Mutating a minibinder against a bacterial DUF3850 domain-containing protein

Target sequence: MNHELKTWPPYYQAIIDGKKRFEIRKNDRCFSIGDVLRLREYDPAKELDPITEKYTGRYCYVRVDYVLSDFLALEEDYVAMSITLIN

Starting binder, the first template: DDDDDGADEPEAIFYAGRGLIRKLVEEGDELTPAEIELIFDLFKSIVEQMSAEERRKLRAFLEELVANNGDPSPKRKELAERMERILAAN

Here is the predicted structure of the unmutated complex.
């Protein structure tokens, strides 16, 4: 299964540098081991400029290697995912 | 989409760390070696994003959970010791 996610610039950079090897997201899409995530760099600071495209144009693909769920006692569930860059 | 903010929440990161600790301490005997290594890879990556204070809180949680689980199996004892080494690094 493929999923597309916004990723803010500092987190995006950390992922492509290999410094951040996880994602934590609301479990709103049935994330599973083996899924591929398309992480699109998205700059929220540009939301006030109607002409400026908020997606920077950078993106990467990562594979989900492990999923932890049920670690928060909330109405909305979150998952913590181990990810590996795909080249 | 509007619900996807693209940023990590520090509270969620901390509780993910606690969840991984609980899984290894309480379910460690039921985990395969492959699952254990994947869990430790995730744990290391999460711990690297934490402050020294957060790591101290995780260590305290680990110690409390081990104490409350009675006499751990040799496997779970080794898993707990490995988590301690990761939390003590950096």

All structures and binding effects here are computational predictions, with no experimental measurements behind them.

1. What does Y15L/K23P/I39F do to the starting binder?

Result: Predicted binding is much weaker, and the template is kept. In the template, binder Y15 rests against target L72, I39 rests against target Y66, and K23 only grazes target Y66 and L68. The mutant has no reliable modelled pose, so its contacts are unknown. A proline inside the first helix could well disrupt it, but the three mutations cannot be judged separately.

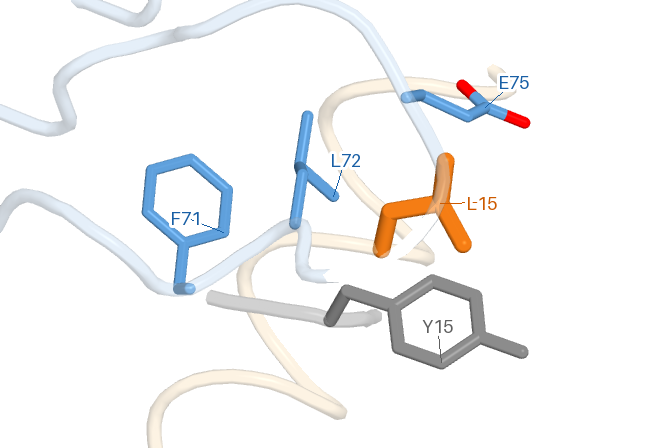
Y15L near target F71, L72 and E75, with the old side chain in gray, the new one in orange and target residues in blue. These views use one predicted model apiece and draw its polar contacts as dashes; the text goes by what most predictions agree on, which may be fewer bonds.

2. How does S45A, in the binder's second helix, affect binding?

Result: The mutation is predicted to be tolerated, with no real change, and is not carried forward. Serine lies against target R21 and hydrogen bonds to its backbone. Alanine keeps the packing and loses the bond, which suggests that the hydroxyl contributes little here.

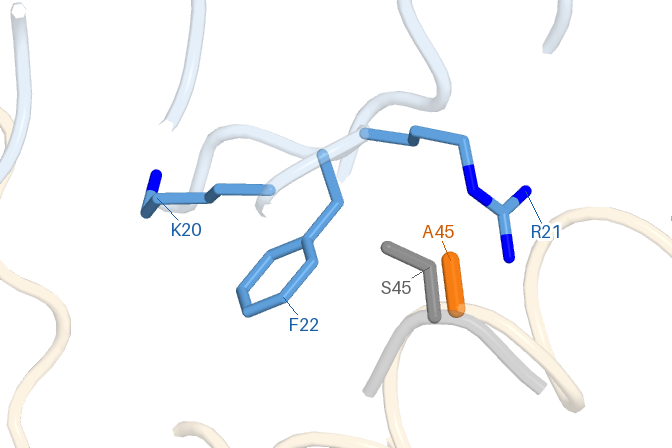
S45A beside target K20, R21 and F22.

3. What happens with A16E, in the first helix?

Result: This design is strongly disfavored by the calculation, so the template stands. The small methyl group of binder A16 sits against target F71. With glutamate, no dependable pose emerges. A longer, charged side chain probably fits poorly against this hydrophobic surface, where it would have to give up water without adequate compensation.

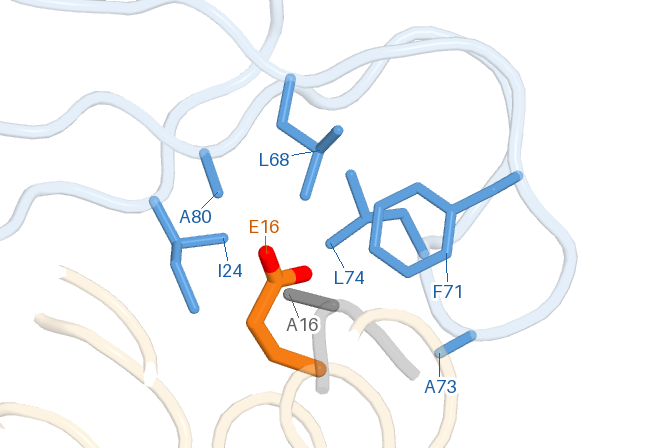
A16E among target I24, L68, F71, L74 and A80.

4. What is the effect of L20R, one helical turn further along?

Result: The design is predicted to bind far more weakly and is set aside. Binder L20 makes a nonpolar contact with target L68, whereas the arginine mutant cannot be placed on the target with confidence. The likely cost is that of bringing a charge into a spot suited to hydrocarbon.

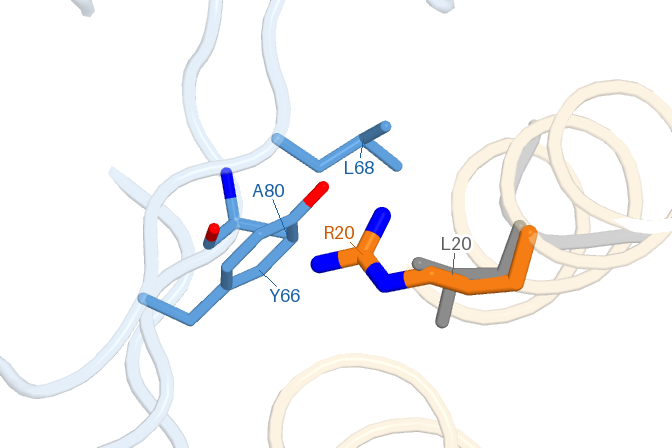
L20R laid onto the template's pose, near target Y66, L68 and A80.

5. How does D2Y fare in the binder's N-terminal loop?

Result: Predicted binding is essentially unchanged, and the template stays. Binder D2 has no persistent contact with the target, while tyrosine lies against target D28 and R29. Extra contact at a chain end need not help, perhaps because holding a flexible segment in place offsets the gain.

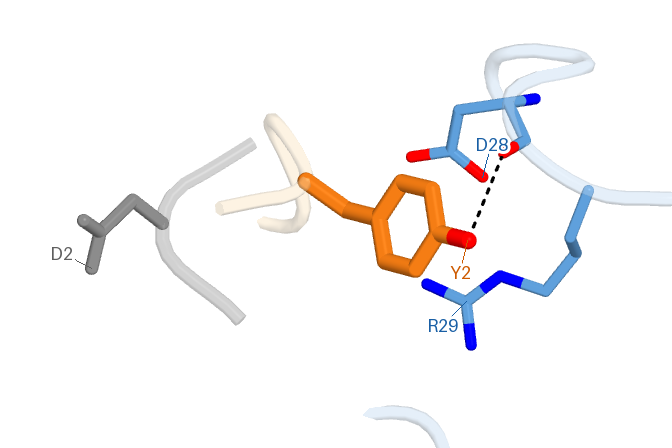
D2Y near target D28 and R29, with the old binder laid onto the new pose.

6. What follows from D1E/D8N/A16K?

Result: The combination is predicted to be severely damaging and is dropped. In the template, binder D1 makes no lasting contact and A16 touches target F71. Binder D8 lies against target Y11 and forms a salt bridge with target K20, though it is also near the like charge of target E23. The mutant yields no trustworthy pose. A charge at position 16 is a plausible cause, given design 3, but removing the charge at position 8 may also matter.

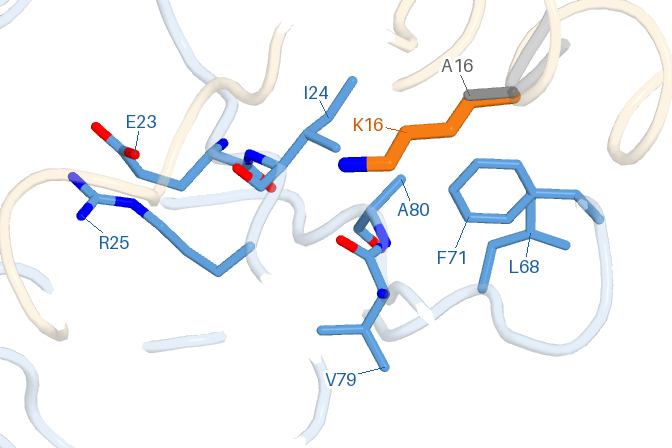
A16K laid onto the template's pose, near target I24, L68, F71 and A80.

7. What does A16S do?

Result: The calculation disfavors it, and alanine is retained. Serine still touches target F71, and binder L42 gains contact with target F22. However, binder D4 and D8 lose their packing against target K6 and Y11, respectively, and binder E48 loses its salt bridge to target R21. Together with the glutamate and lysine designs, this suggests that position 16 is ill suited to polar groups, even small ones.

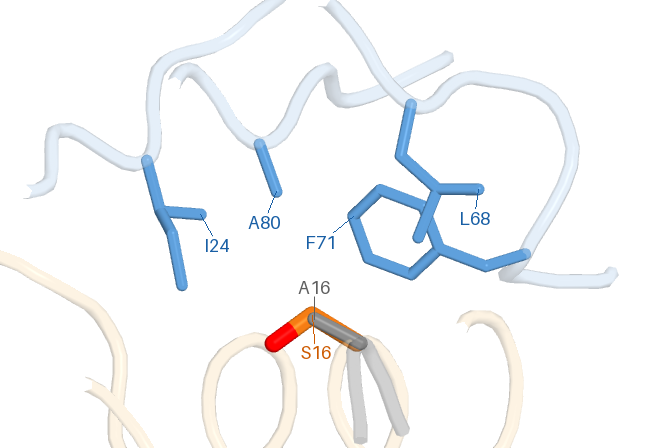
A16S among target I24, L68, F71 and A80.

8. How does the loop combination D1Y/G6D/A7W compare with the template?

Result: It is predicted to bind more weakly and is not kept. Position 1 still makes no sustained contact. Binder G6 has a backbone hydrogen bond with target W8, whereas aspartate loses it and sits near the like charge of target E23. At position 7, tryptophan touches target W8 and P44 where alanine touches target W8 and Y11. Binder D8 also slips off target Y11. Charge repulsion and added bulk may both contribute.

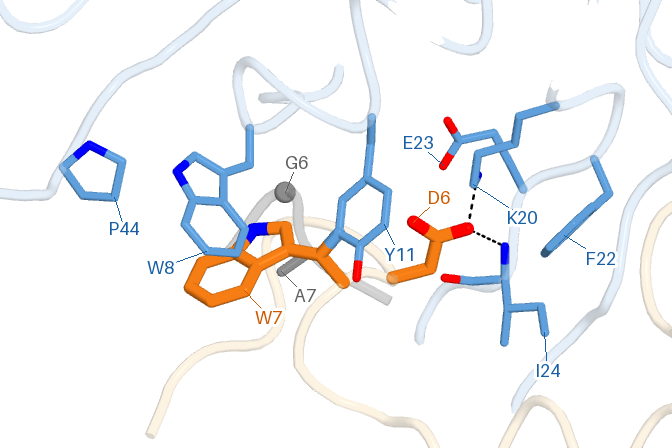
G6D and A7W near target W8, Y11, E23 and P44, with the old binder laid onto the new pose.

9. What happens when the binder carries G6P?

Result: Predicted binding is stronger, and this design becomes the template. Glycine's backbone hydrogen bond with target W8 gives way to a proline ring nestled against target K6, W8, Y11 and R25. Binder A7 leaves target W8 and Y11 and forms a backbone hydrogen bond with target I24. Binder D4 gains a hydrogen bond from its backbone to target R25, and binder D5 gains a salt bridge with target K6. Proline probably helps both by packing against the aromatic rings and by stiffening the loop in a useful shape.

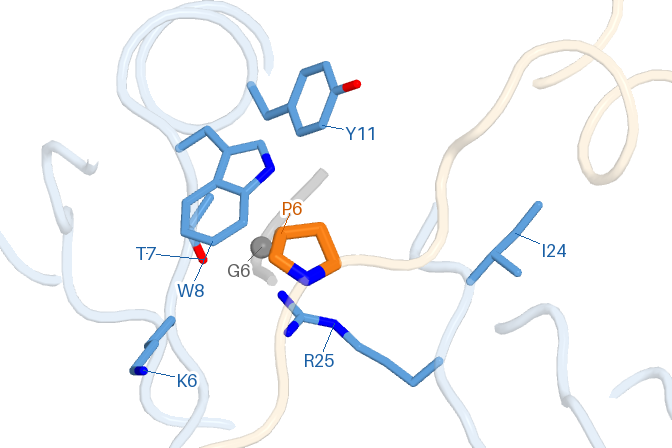
G6P among target K6, W8, Y11 and R25.

10. What does G19A do on the G6P template?

Result: The calculation shows no clear preference, so glycine stays. Binder G19, in the first helix, scarcely reaches target L68 and F71, while alanine packs against both. Binder L42 meanwhile loses contact with target S82. There seems to be room for a methyl group, but little net reward.

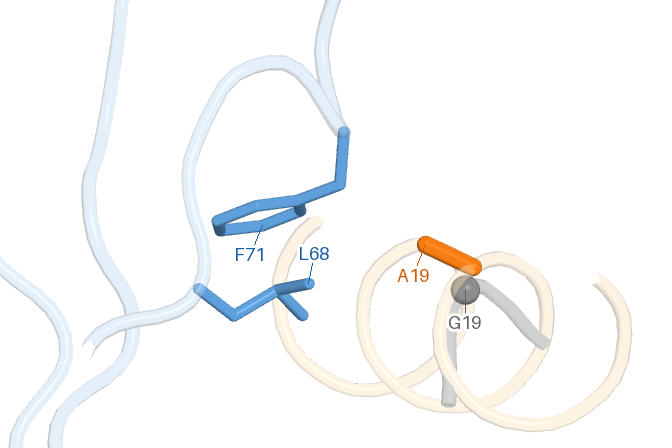
G19A beside target L68 and F71.

11. How does D8Y affect the design?

Result: The mutation is predicted to be damaging, and the template is unchanged. Binder D8 touches target Y11, pairs with target K20 and hydrogen bonds to the backbone of target I24. Tyrosine gives these up to lie against target I24 and Y78. Binder A7 also loses its bond and packing with target I24, and binder D5 leaves target W8. Aspartate's polar links appear to be worth more than relief from the nearby negative charge of target E23.

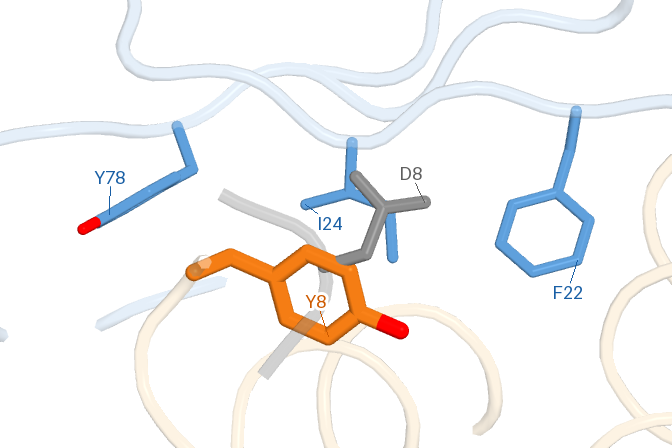
D8Y near target F22, I24 and Y78, with the old binder laid onto the new pose.

12. What comes of D3E/D5N/E48M?

Result: Predicted binding stays about level, and none of the mutations is adopted. Position 3 goes from no stable contact to brushing target K6 and Y42. At position 5, asparagine trades the salt bridge with target K6 and packing on target W8 for hydrogen bonds with target R25, K26 and D28. Binder E48 only skims target K19 and R21 in this template, and methionine makes no regular contact. Binder A7 and D8 gain contacts while P6 loses some, so the loop seems to find a different but comparable arrangement.

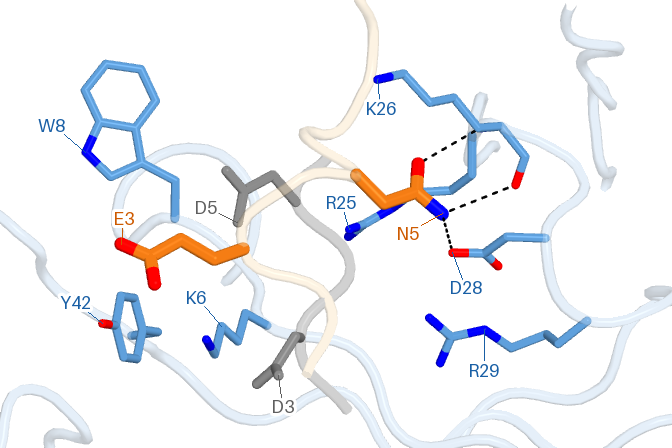
D5N and D3E near target K6, R25, K26, D28 and Y42.

13. What is the effect of A12L, in the first helix?

Result: The design is predicted to bind more tightly and becomes the template, now carrying G6P/A12L. Alanine touches only target I24, whereas leucine also reaches target L72 and Y78. Binder Y15 gains contact with target F71 and the backbone of binder D3 bonds to target R29, although binder L38 loses target D65. The larger nonpolar side chain probably fills hydrophobic space that alanine leaves open.

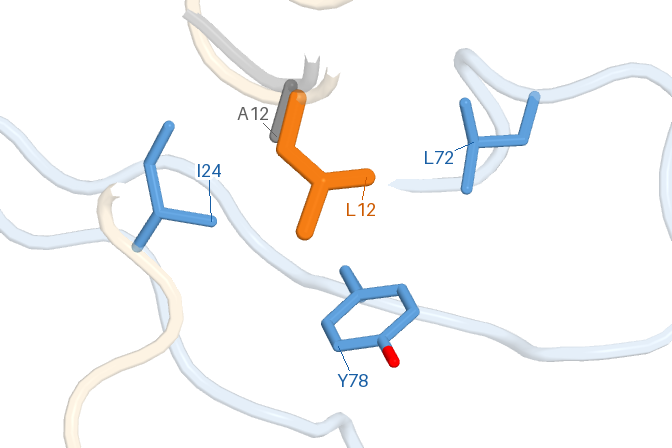
A12L among target I24, L72 and Y78.

14. How does P6W/D8G/L20M fare?

Result: Predicted binding is much weaker, so the template remains. Tryptophan at position 6 keeps proline's contacts with target W8 and Y11 but not those with target K6 and R25. Glycine at position 8 loses all of aspartate's interactions, and methionine at position 20 touches target L68 as leucine does. Binder E9 picks up a salt bridge with target K20, but binder D3 and D4 lose links to target R29 and K6, respectively. A loosened loop is a likely explanation, though no single mutation can be blamed.

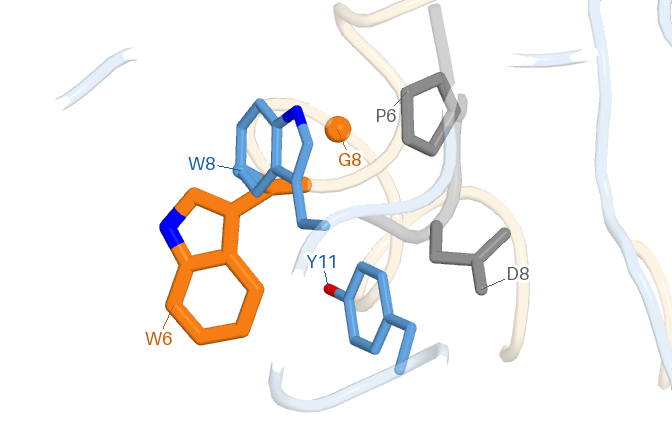
P6W and D8G near target W8 and Y11, with the old binder laid onto the new pose.

15. What does P6S/K23R/L38A do?

Result: This design is disfavored by the calculation and is not carried forward. Serine at position 6 touches target Y11 and hydrogen bonds to target R25, but lacks proline's packing against target K6 and W8. Arginine at position 23 turns a glancing contact into a hydrogen bond with target Y66, and alanine at position 38 keeps contact with target Y66 while adding target D65. Binder D4 and D5 lose salt bridges to target R29 and K6, respectively. Losing proline may unsettle the loop, but the helix mutations could share the cost.

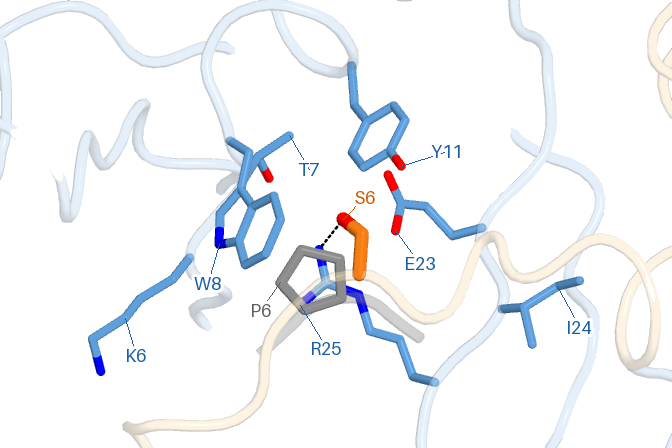
P6S near target K6, W8, Y11 and R25.

16. What happens with D5Y/G19M/L38F?

Result: The design is predicted to bind more weakly, and the template is kept. Tyrosine at position 5 lies against target K6 and Y42, giving up aspartate's salt bridge with K6 and contact with target W8. Methionine at position 19 packs against target L68 and F71, and phenylalanine at position 38 touches target D65 as well as Y66. Binder D4 swaps its salt bridge from target R29 to K6, and binder D3 loses its bond to R29. The added bulk brings new contacts, and these changes do not single out a cause for the decline.

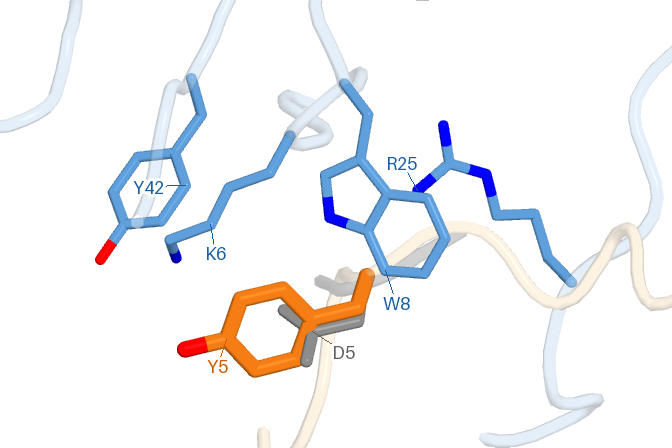
D5Y near target K6, W8, R25 and Y42.

17. How does D3P/Y15Q/S45A compare with the template?

Result: The combination is predicted to be advantageous and becomes the template. Proline at position 3 keeps contact with target D28 and removes a like-charge pairing with it, though the backbone bond to target R29 is lost. Glutamine at position 15 touches target F71 and L72 as tyrosine does, and alanine at position 45 touches target F22 in addition to R21. Binder L42 gains target A80, while binder D4 loses its packing against target K6. Reduced repulsion and a stiffer loop may explain the gain, but only S45A has been tried alone, with a neutral prediction on the starting binder.

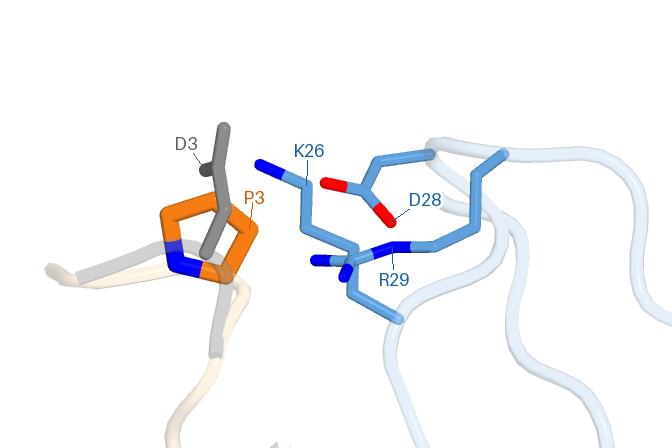
D3P near target K26, D28 and R29.

The best design overall is design 17, which carries D3P/G6P/A12L/Y15Q/S45A. It is predicted to bind much more tightly than the starting binder, and its interface is modelled with confidence.

Final sequence: DDPDDPADEPELIFQAGRGLIRKLVEEGDELTPAEIELIFDLFKAIVEQMSAEERRKLRAFLEELVANNGDPSPKRKELAERMERILAAN

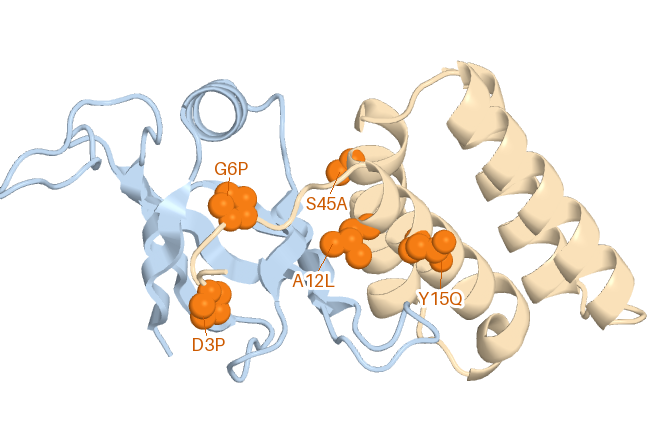
The final complex, with the target in pale blue, the binder in pale orange and side chains that differ from the start as orange spheres.

For this target, the predictions favor an acidic N-terminal loop held in shape by proline. Binder P6 packs against target K6, W8, Y11 and R25, and binder D4 and A7 pair their backbones with target K6 and I24, respectively. Aspartates at binder positions 2, 4, 5 and 8 form salt bridges with target K6, R29 and K20, with the best evidence for keeping D8.

In the binder's first helix, the predictions favor nonpolar side chains matched to the available space: leucine at 12 for target I24, L72 and Y78, alanine at 16 for target F71, and leucine at 20 for target L68. Position 15 accepts glutamine. Binder I13 and I46 cover target F22, and L38, I39 and L42 cover target Y66, although none of these five has been mutated alone.

The predictions argue against polar or charged groups at binder position 16, arginine at 20 and tyrosine at 8. Less certainly, they also argue against replacing P6 or placing an acid beside target D28. Added contact at binder positions 2 and 19 brings no predicted benefit by itself.